The target is a helix-turn-helix transcriptional regulator from Eubacteriales, possibly just one domain of it. Its binding site is mostly helical, with exposed nonpolar side chains bordered by charged ones.

Target sequence: MRIEENKCRRDMYQAHKYISKNLRLLRYIKGLSQEQAADMLHMSRSCYCTLENGLKMPDIITLYDISTFYDISLDYLLSFDITEHMLSLLKRNKEAIEAHHFMENYLKLSHGARNQIRIKLESLADRDRSFNKFPWDYTNNEGV

The starting design is a three-helix minibinder of 64 residues: SPDFDRLEKKVEEIYELYGTDREADYEALYEMLSKNFPPGLAANLARGLARMAEEVFERKRREQ

Folding the sequences together gives this model.
Amino acid sequence: MRIEENKCRRDMYQAHKYISKNLRLLRYIKGLSQEQAADMLHMSRSCYCTLENGLKMPDIITLYDISTFYDISLDYLLSFDITEHMLSLLKRNKEAIEAHHFMENYLKLSHGARNQIRIKLESLADRDRSFNKFPWDYTNNEGV
Amino acid sequence: SPDFDRLEKKVEEIYELYGTDREADYEALYEMLSKNFPPGLAANLARGLARMAEEVFERKRREQ
């Protein structure tokens, strides 16, 4: 019983933390002031500020209004750090751009030049793998 | 906030690779986000990031 009670408190704490952080992000992304967001969510600015600062857990009606206004599921709102997910996607997108640029240039090379580049790349990658795990080849890319 | 600073820095890095056309940035951002977020949320996030990129571009232009 005590362990389950502590787990329930921890789950509520995590949901509370995600909601306040996600609410700030969603408002910022839409370019809204706290007063404007409060108006759109049918509450006073003071009430809105307590939610965004994590001082109060939103009730179910308020969660529904947030979900509807921002077009976000309650699962996302309560269980995801949207900011960290966006940062991860932006990092992968930058890496994809760099890989694409490399491939464009590589495909313009003669077969002899491609072979020289491939050999050098393999040598450098083997060196780095000896020091560190290969950062973008994480478990599931080897079968492709 | 520190989180927004982190987002702005990442947007700045991507903006330097893609260039400065705000509408082209939105479509690329939307396509990236829509693979991982529902369409409505992805559109909202993409518009916000595109606005952030425009602010970064305007700041860099003034520094020239």

The binder lies across target Y28, I29 and the stretch from I82 to L90, with one loop beside target Y76. Every mutation is made in the binder, on the parent sequence, meaning the best design so far. All structures and outcomes here are computed predictions, and none has been checked by experiment.

## Variant 1: R6M

Binder R6, in helix 1, forms a salt bridge with target E84 and rests against L87. Does R6M help, hurt or make no difference?

Result: It hurts predicted binding. Methionine still meets L87 but cannot pair with E84, which probably explains the loss. The salt bridge from binder E13 to target K94 also disappears.

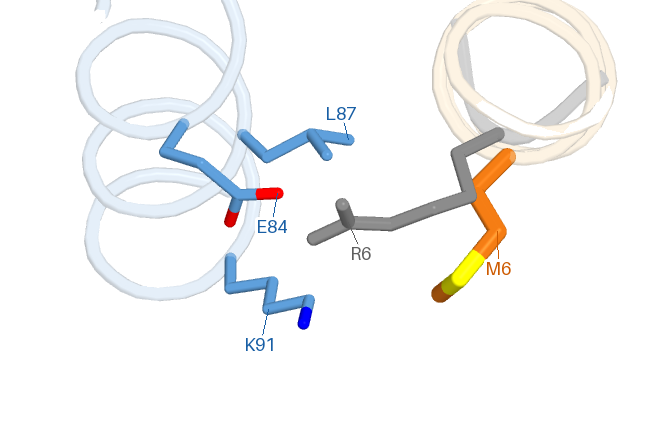
R6M near target E84, L87 and K91, with the old side chain gray, the new one orange and target residues blue. Throughout, dashed lines are the polar contacts of just the one model drawn; only those that persist from model to model count as bonds in the text.

## Variant 2: L45R

Binder L45, in helix 3, sits against target I29, I82 and M86. Is L45R better, worse or the same as the parent sequence?

Result: Much worse, in the prediction, with no reliable bound arrangement. Burying a charge among these nonpolar side chains is probably too costly.

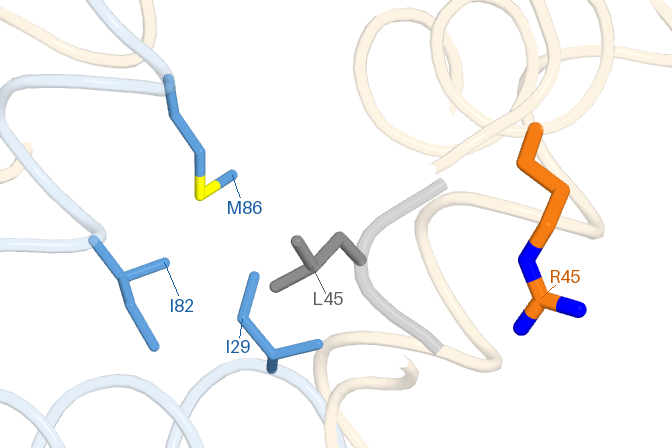
L45R, overlaid on the parent's pose, with target I29, I82 and M86.

## Variant 3: E13G+R51I

Binder E13, in helix 1, pairs with target K94, while R51, in helix 3, hydrogen-bonds to the backbone of target Y28 and I29. What happens to affinity with E13G+R51I?

Result: Predicted affinity falls sharply, and the binder's placement becomes uncertain. Neither new side chain can make those polar bonds, and glycine may loosen the helix, so either mutation could be responsible.

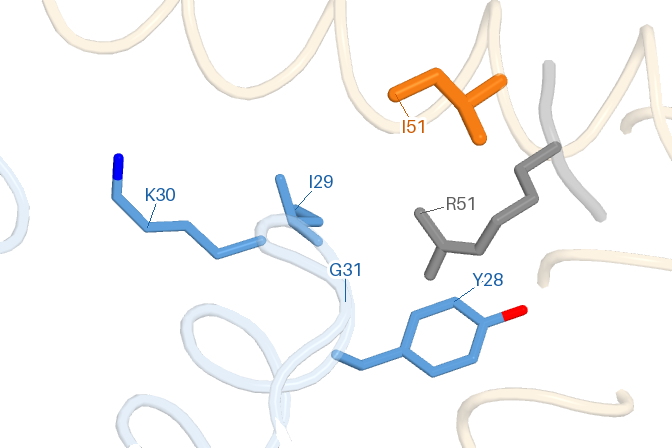
R51I beside target Y28, I29, K30 and G31.

## Variant 4: L33R

Binder L33, in helix 2, only grazes target L89. Would binding suffer with L33R?

Result: Yes, predicted binding suffers badly, and no dependable complex emerges. So faint a contact hardly explains this. The leucine may instead support the binder's own core.

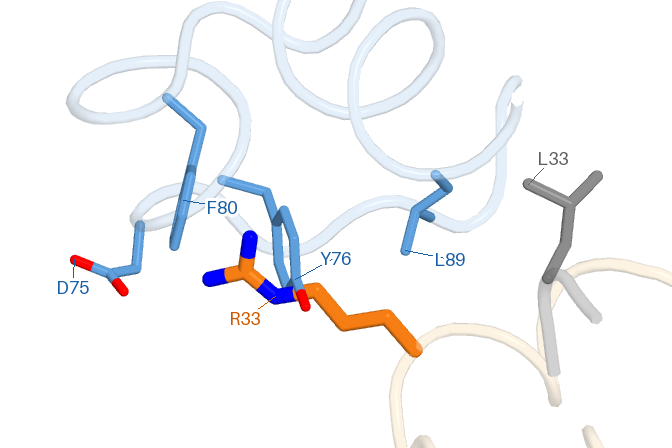
L33R, overlaid on the parent's pose, with target D75, Y76, F80 and L89.

## Variant 5: K10E+G48Q

Binder K10, in helix 1, lies along target L87 and L90, and G48, in helix 3, brushes target I29. Is K10E+G48Q helpful, harmful or neutral?

Result: Harmful, by prediction. E10 keeps both leucine contacts, reaches target K91 and forms a salt bridge with K94. Q48 hydrogen-bonds to the I29 backbone, while binder R51 loses its bond to the Y28 backbone. New contacts evidently do not guarantee a gain, and neither mutation can be singled out.

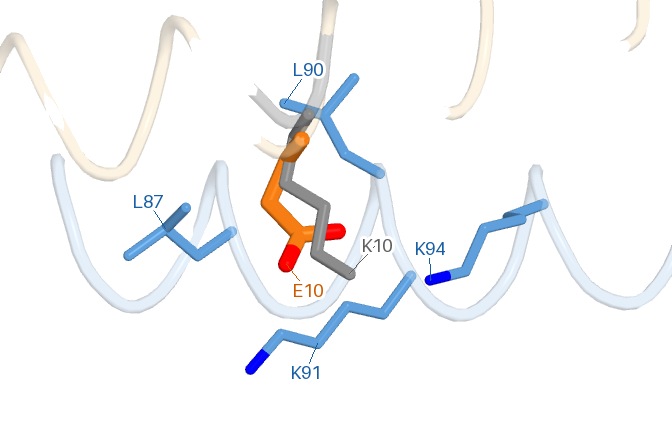
K10E with target L87, L90, K91 and K94.

## Variant 6: N44I

Binder N44, in helix 3, hydrogen-bonds to the backbone of target Y70. Is N44I better, worse or the same?

Result: About the same in predicted binding, so the parent stays. Isoleucine gives up the bond and only skims target I29 and Y70, suggesting that the bond is dispensable.

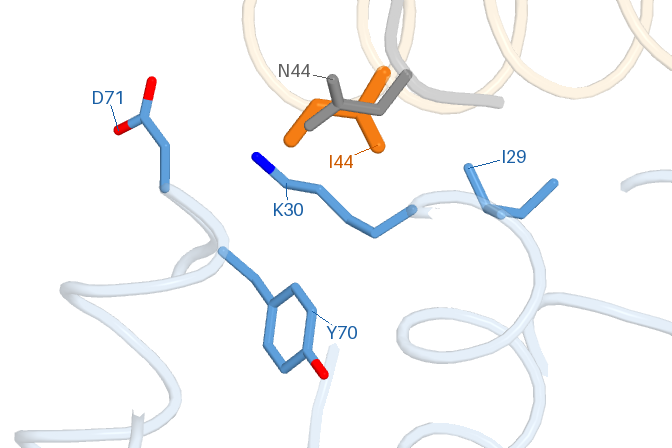
N44I near target I29, K30, Y70 and D71.

## Variant 7: M32F

Binder M32, in helix 2, nestles against target L89, L90 and N93. How does affinity respond to M32F?

Result: Computed affinity drops steeply. Phenylalanine touches the same residues, so the contacts leave this unexplained. A rigid ring may fit less comfortably than flexible methionine.

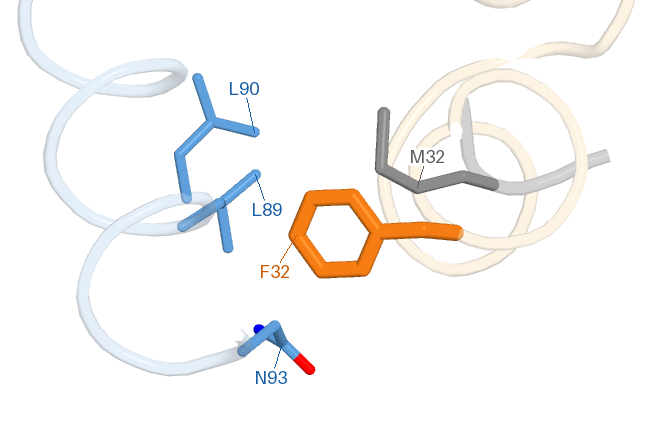
M32F against target L89, L90 and N93.

## Variant 8: N44Q+L45Y

Binder N44 bonds to the target Y70 backbone, and L45 meets target I29, I82 and M86. Would N44Q+L45Y weaken binding?

Result: Yes, predicted binding is far weaker, with no settled placement. Since position 44 tolerates isoleucine, the bulky tyrosine is the likelier cause, though it is not tested alone.

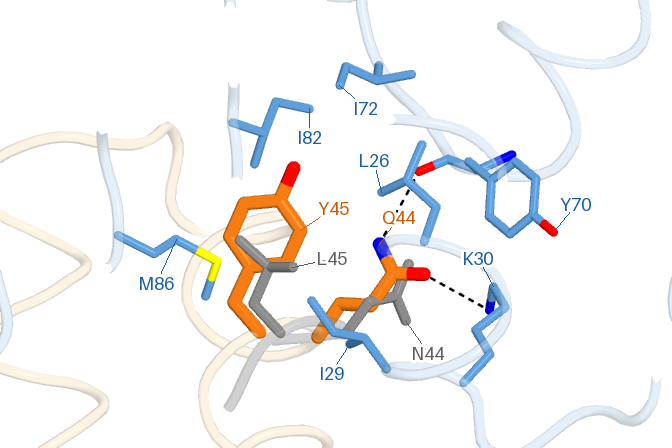
N44Q+L45Y with target L26, I29, K30, Y70, I72, I82 and M86.

## Variant 9: L7I+E27R

Binder L7, in helix 1, contacts target T83, M86 and L87, whereas E27, in helix 2, has no lasting target contact. Does L7I+E27R help, hurt or make no difference?

Result: It helps predicted binding, and both mutations enter the parent sequence. I7 trades T83 for target Y28, and binder L41 reaches target I82, although E13 loses touch with target K94. R27 makes no lasting contact either. Isoleucine's branching may fit better, or arginine may act through the binder's fold or charge, and the two effects cannot be separated.

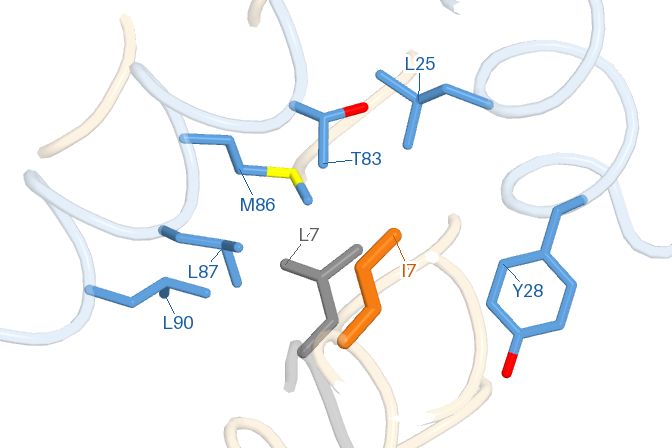
L7I among target L25, Y28, T83, M86, L87 and L90.

## Variant 10: L41I+N44E

In helix 3, binder L41 touches target I72, Y76 and I82, and N44 bonds to the target Y70 backbone. Is L41I+N44E better, worse or the same?

Result: Far worse, as modelled. E44 gains a salt bridge with target K30, but I41 keeps only I72, and binder F37 loses target F80. Thinner nonpolar packing may outweigh the new charge pair, though neither mutation is isolated.

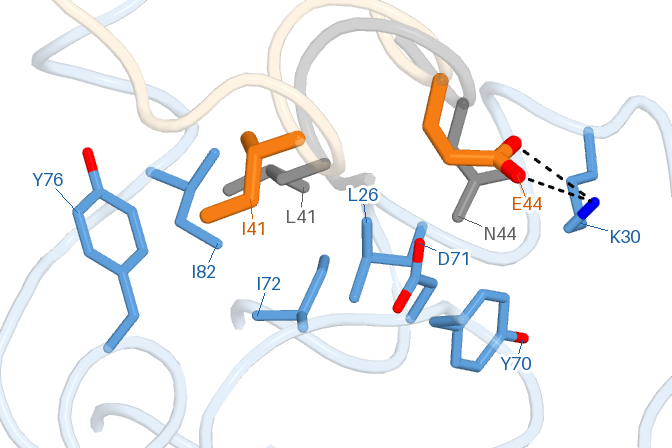
L41I+N44E with target L26, K30, Y70, D71, I72, Y76 and I82.

## Variant 11: L49M

Binder L49, in helix 3, presses on target I29, M86 and L90. What happens to affinity with L49M?

Result: Predicted affinity falls a long way. Methionine loses I29, and binder L45 loses target I82. Leucine's branched shape seems to matter as well as its nonpolar character.

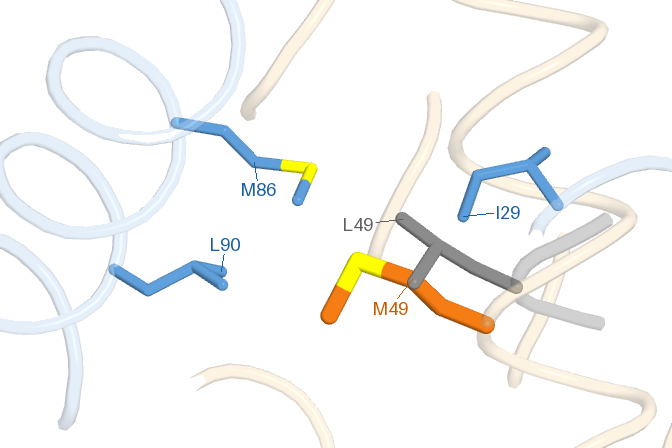
L49M beside target I29, M86 and L90.

## Variant 12: F37Q

Binder F37, in the loop after helix 2, is surrounded by target Y76, F80, I82, H85, M86 and L89. Would binding suffer with F37Q?

Result: Yes, severely, according to the prediction, which offers no trustworthy pose. A smaller, polar glutamine probably cannot fill this largely hydrophobic pocket.

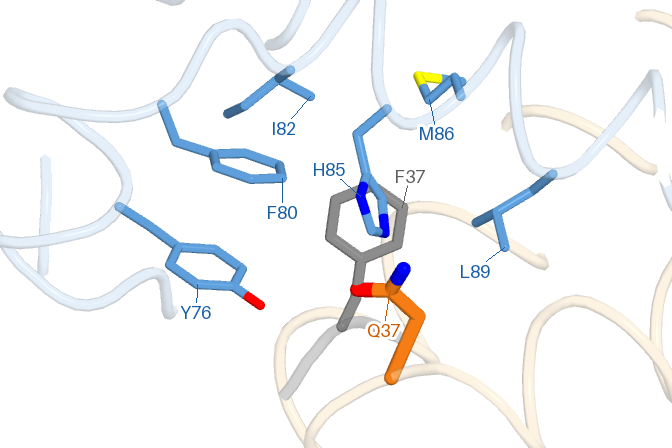
F37Q with target Y76, F80, I82, H85, M86 and L89.

## Variant 13: R6L+L45Y

Binder R6 pairs with target E84 and touches L87, while L45 lies against target I82 and M86. Is R6L+L45Y helpful, harmful or neutral?

Result: Very harmful to predicted binding, leaving the pose unresolved. Leucine cannot form the salt bridge, and tyrosine may crowd the interface. Both could contribute.

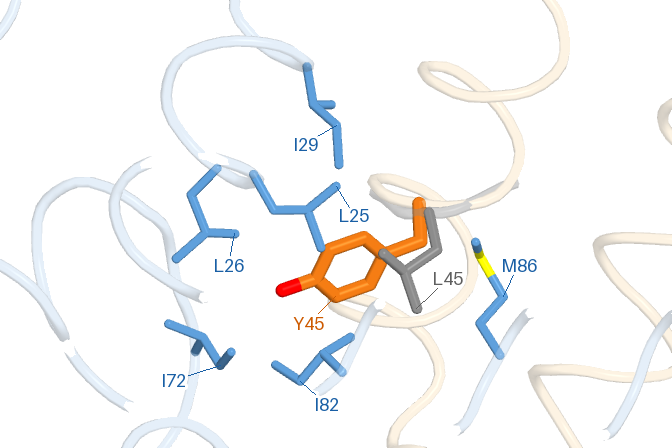
L45Y near target L25, L26, I29, I72, I82 and M86.

## Variant 14: F4L

Binder F4, early in helix 1, leans on target R24 and Y28. Is F4L better, worse or the same?

Result: Much the same in predicted binding, so F4 is kept. Leucine covers the same residues, suggesting that this spot does not need an aromatic ring.

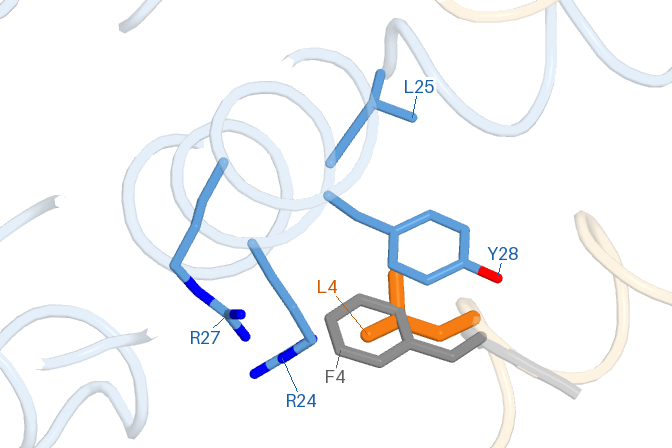
F4L beside target R24, L25, R27 and Y28.

## Variant 15: A28F

Binder A28, in helix 2, makes no persistent contact with the target. How does affinity respond to A28F?

Result: Predicted affinity rises, and A28F joins the parent sequence. The ring reaches target A96, I97 and H100. Nearby, binder Y15 and D25 engage target H101, and Y18 meets E98. Phenylalanine probably fills a gap that alanine cannot span, extending the interface along the target helix.

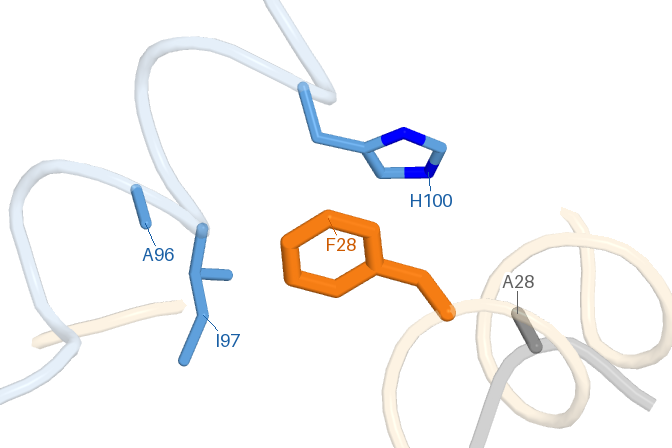
A28F with target A96, I97 and H100.

## Variant 16: L45W

Binder L45 rests on target I82 and M86. Would L45W weaken binding?

Result: Yes, predicted binding weakens greatly. Tryptophan keeps both contacts, but helix 1 rearranges its grip, with binder F4 losing target R24 and I7 losing target Y28. The large ring may wedge the surfaces out of alignment.

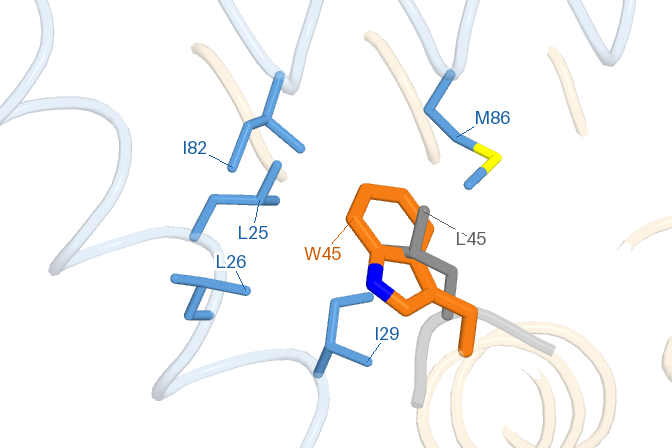
L45W among target L25, L26, I29, I82 and M86.

## Variant 17: L33Q

Binder L33 has only a glancing contact with target L89. Does L33Q help, hurt or make no difference?

Result: It hurts predicted binding greatly, and no convincing complex forms. Neutral glutamine fares as poorly as arginine, which again suggests that the binder's fold needs a nonpolar side chain here.

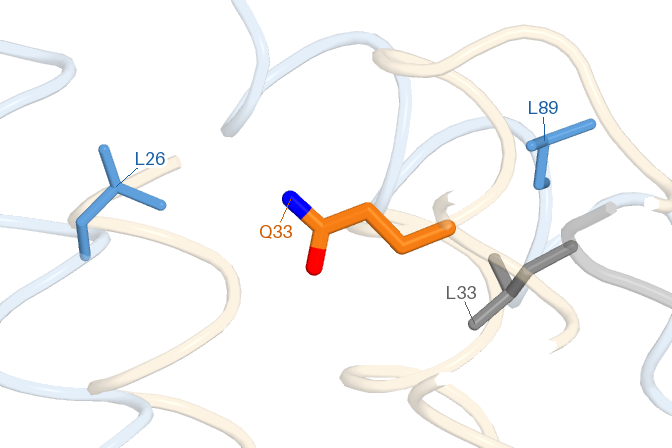
L33Q, overlaid on the parent's pose, with target L26 and L89.

## Variant 18: F37K

Binder F37 occupies the pocket lined by target Y76, F80, I82, H85, M86 and L89. Is F37K better, worse or the same?

Result: Far worse in predicted binding, with the binder's position in doubt. Lysine lacks the ring's broad face and would bury a charge, so it probably suits the pocket no better than glutamine.

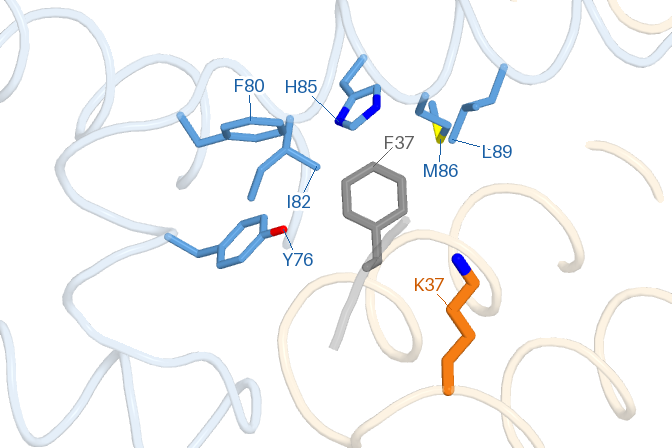
F37K, overlaid on the parent's pose, with target Y76, F80, I82, H85, M86 and L89.

## Variant 19: N36Y+L45Y

Binder N36, ending helix 2, touches target L89, and L45 touches target I82 and M86. What happens to affinity with N36Y+L45Y?

Result: Predicted affinity falls heavily, and the binder shifts. Y36 meets target Y76 and M86, while Y45 contacts target L25, I29 and I82 and hydrogen-bonds to T83. Binder D3 switches its salt bridge from target K21 to R24. Crowding at position 45 would fit the tryptophan result, though N36Y may share the blame.

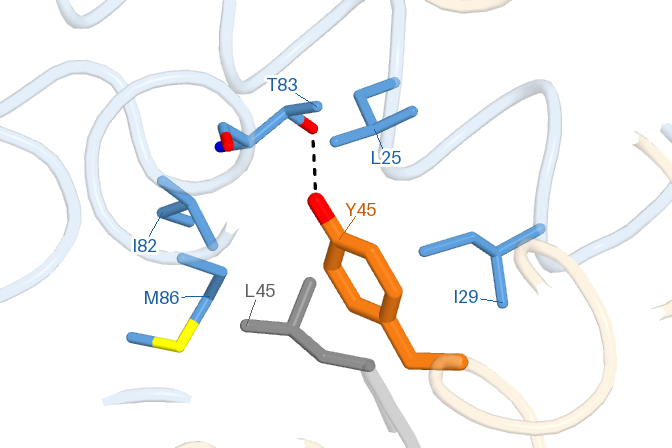
L45Y with target L25, I29, I82, T83 and M86.

## What this target wants

The best design is variant 15, carrying L7I+E27R+A28F: SPDFDRIEKKVEEIYELYGTDREADYRFLYEMLSKNFPPGLAANLARGLARMAEEVFERKRREQ

It is predicted to bind far better than the starting design, with a confidently modelled interface.

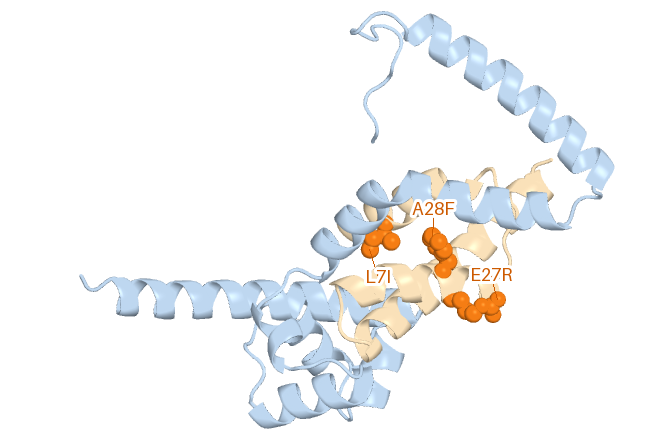
The whole final complex, with the target pale blue, the binder pale orange and side chains changed from the start as orange spheres.

The predictions favor a closely fitted nonpolar center. Binder F37 supplies an aromatic ring for the pocket around target Y76, I82 and L89. Leucines at binder 45 and 49, and probably 41, suit the surface around target I82 and M86. Flexible methionine is preferred to phenylalanine at 32, and L33 seems to support the fold. Phenylalanine at binder 28 extends the interface to target A96, I97 and H100. I7 and R27 are favored as a pair.

At the rim, the predictions favor keeping binder R6 opposite target E84 and, less certainly, R51 against the backbone of target Y28 and I29. Position 4 accepts leucine, and 44 accepts isoleucine. They argue against polar or charged side chains at 33 and 37, arginine or large rings at 45, and trading snug packing for an extra salt bridge.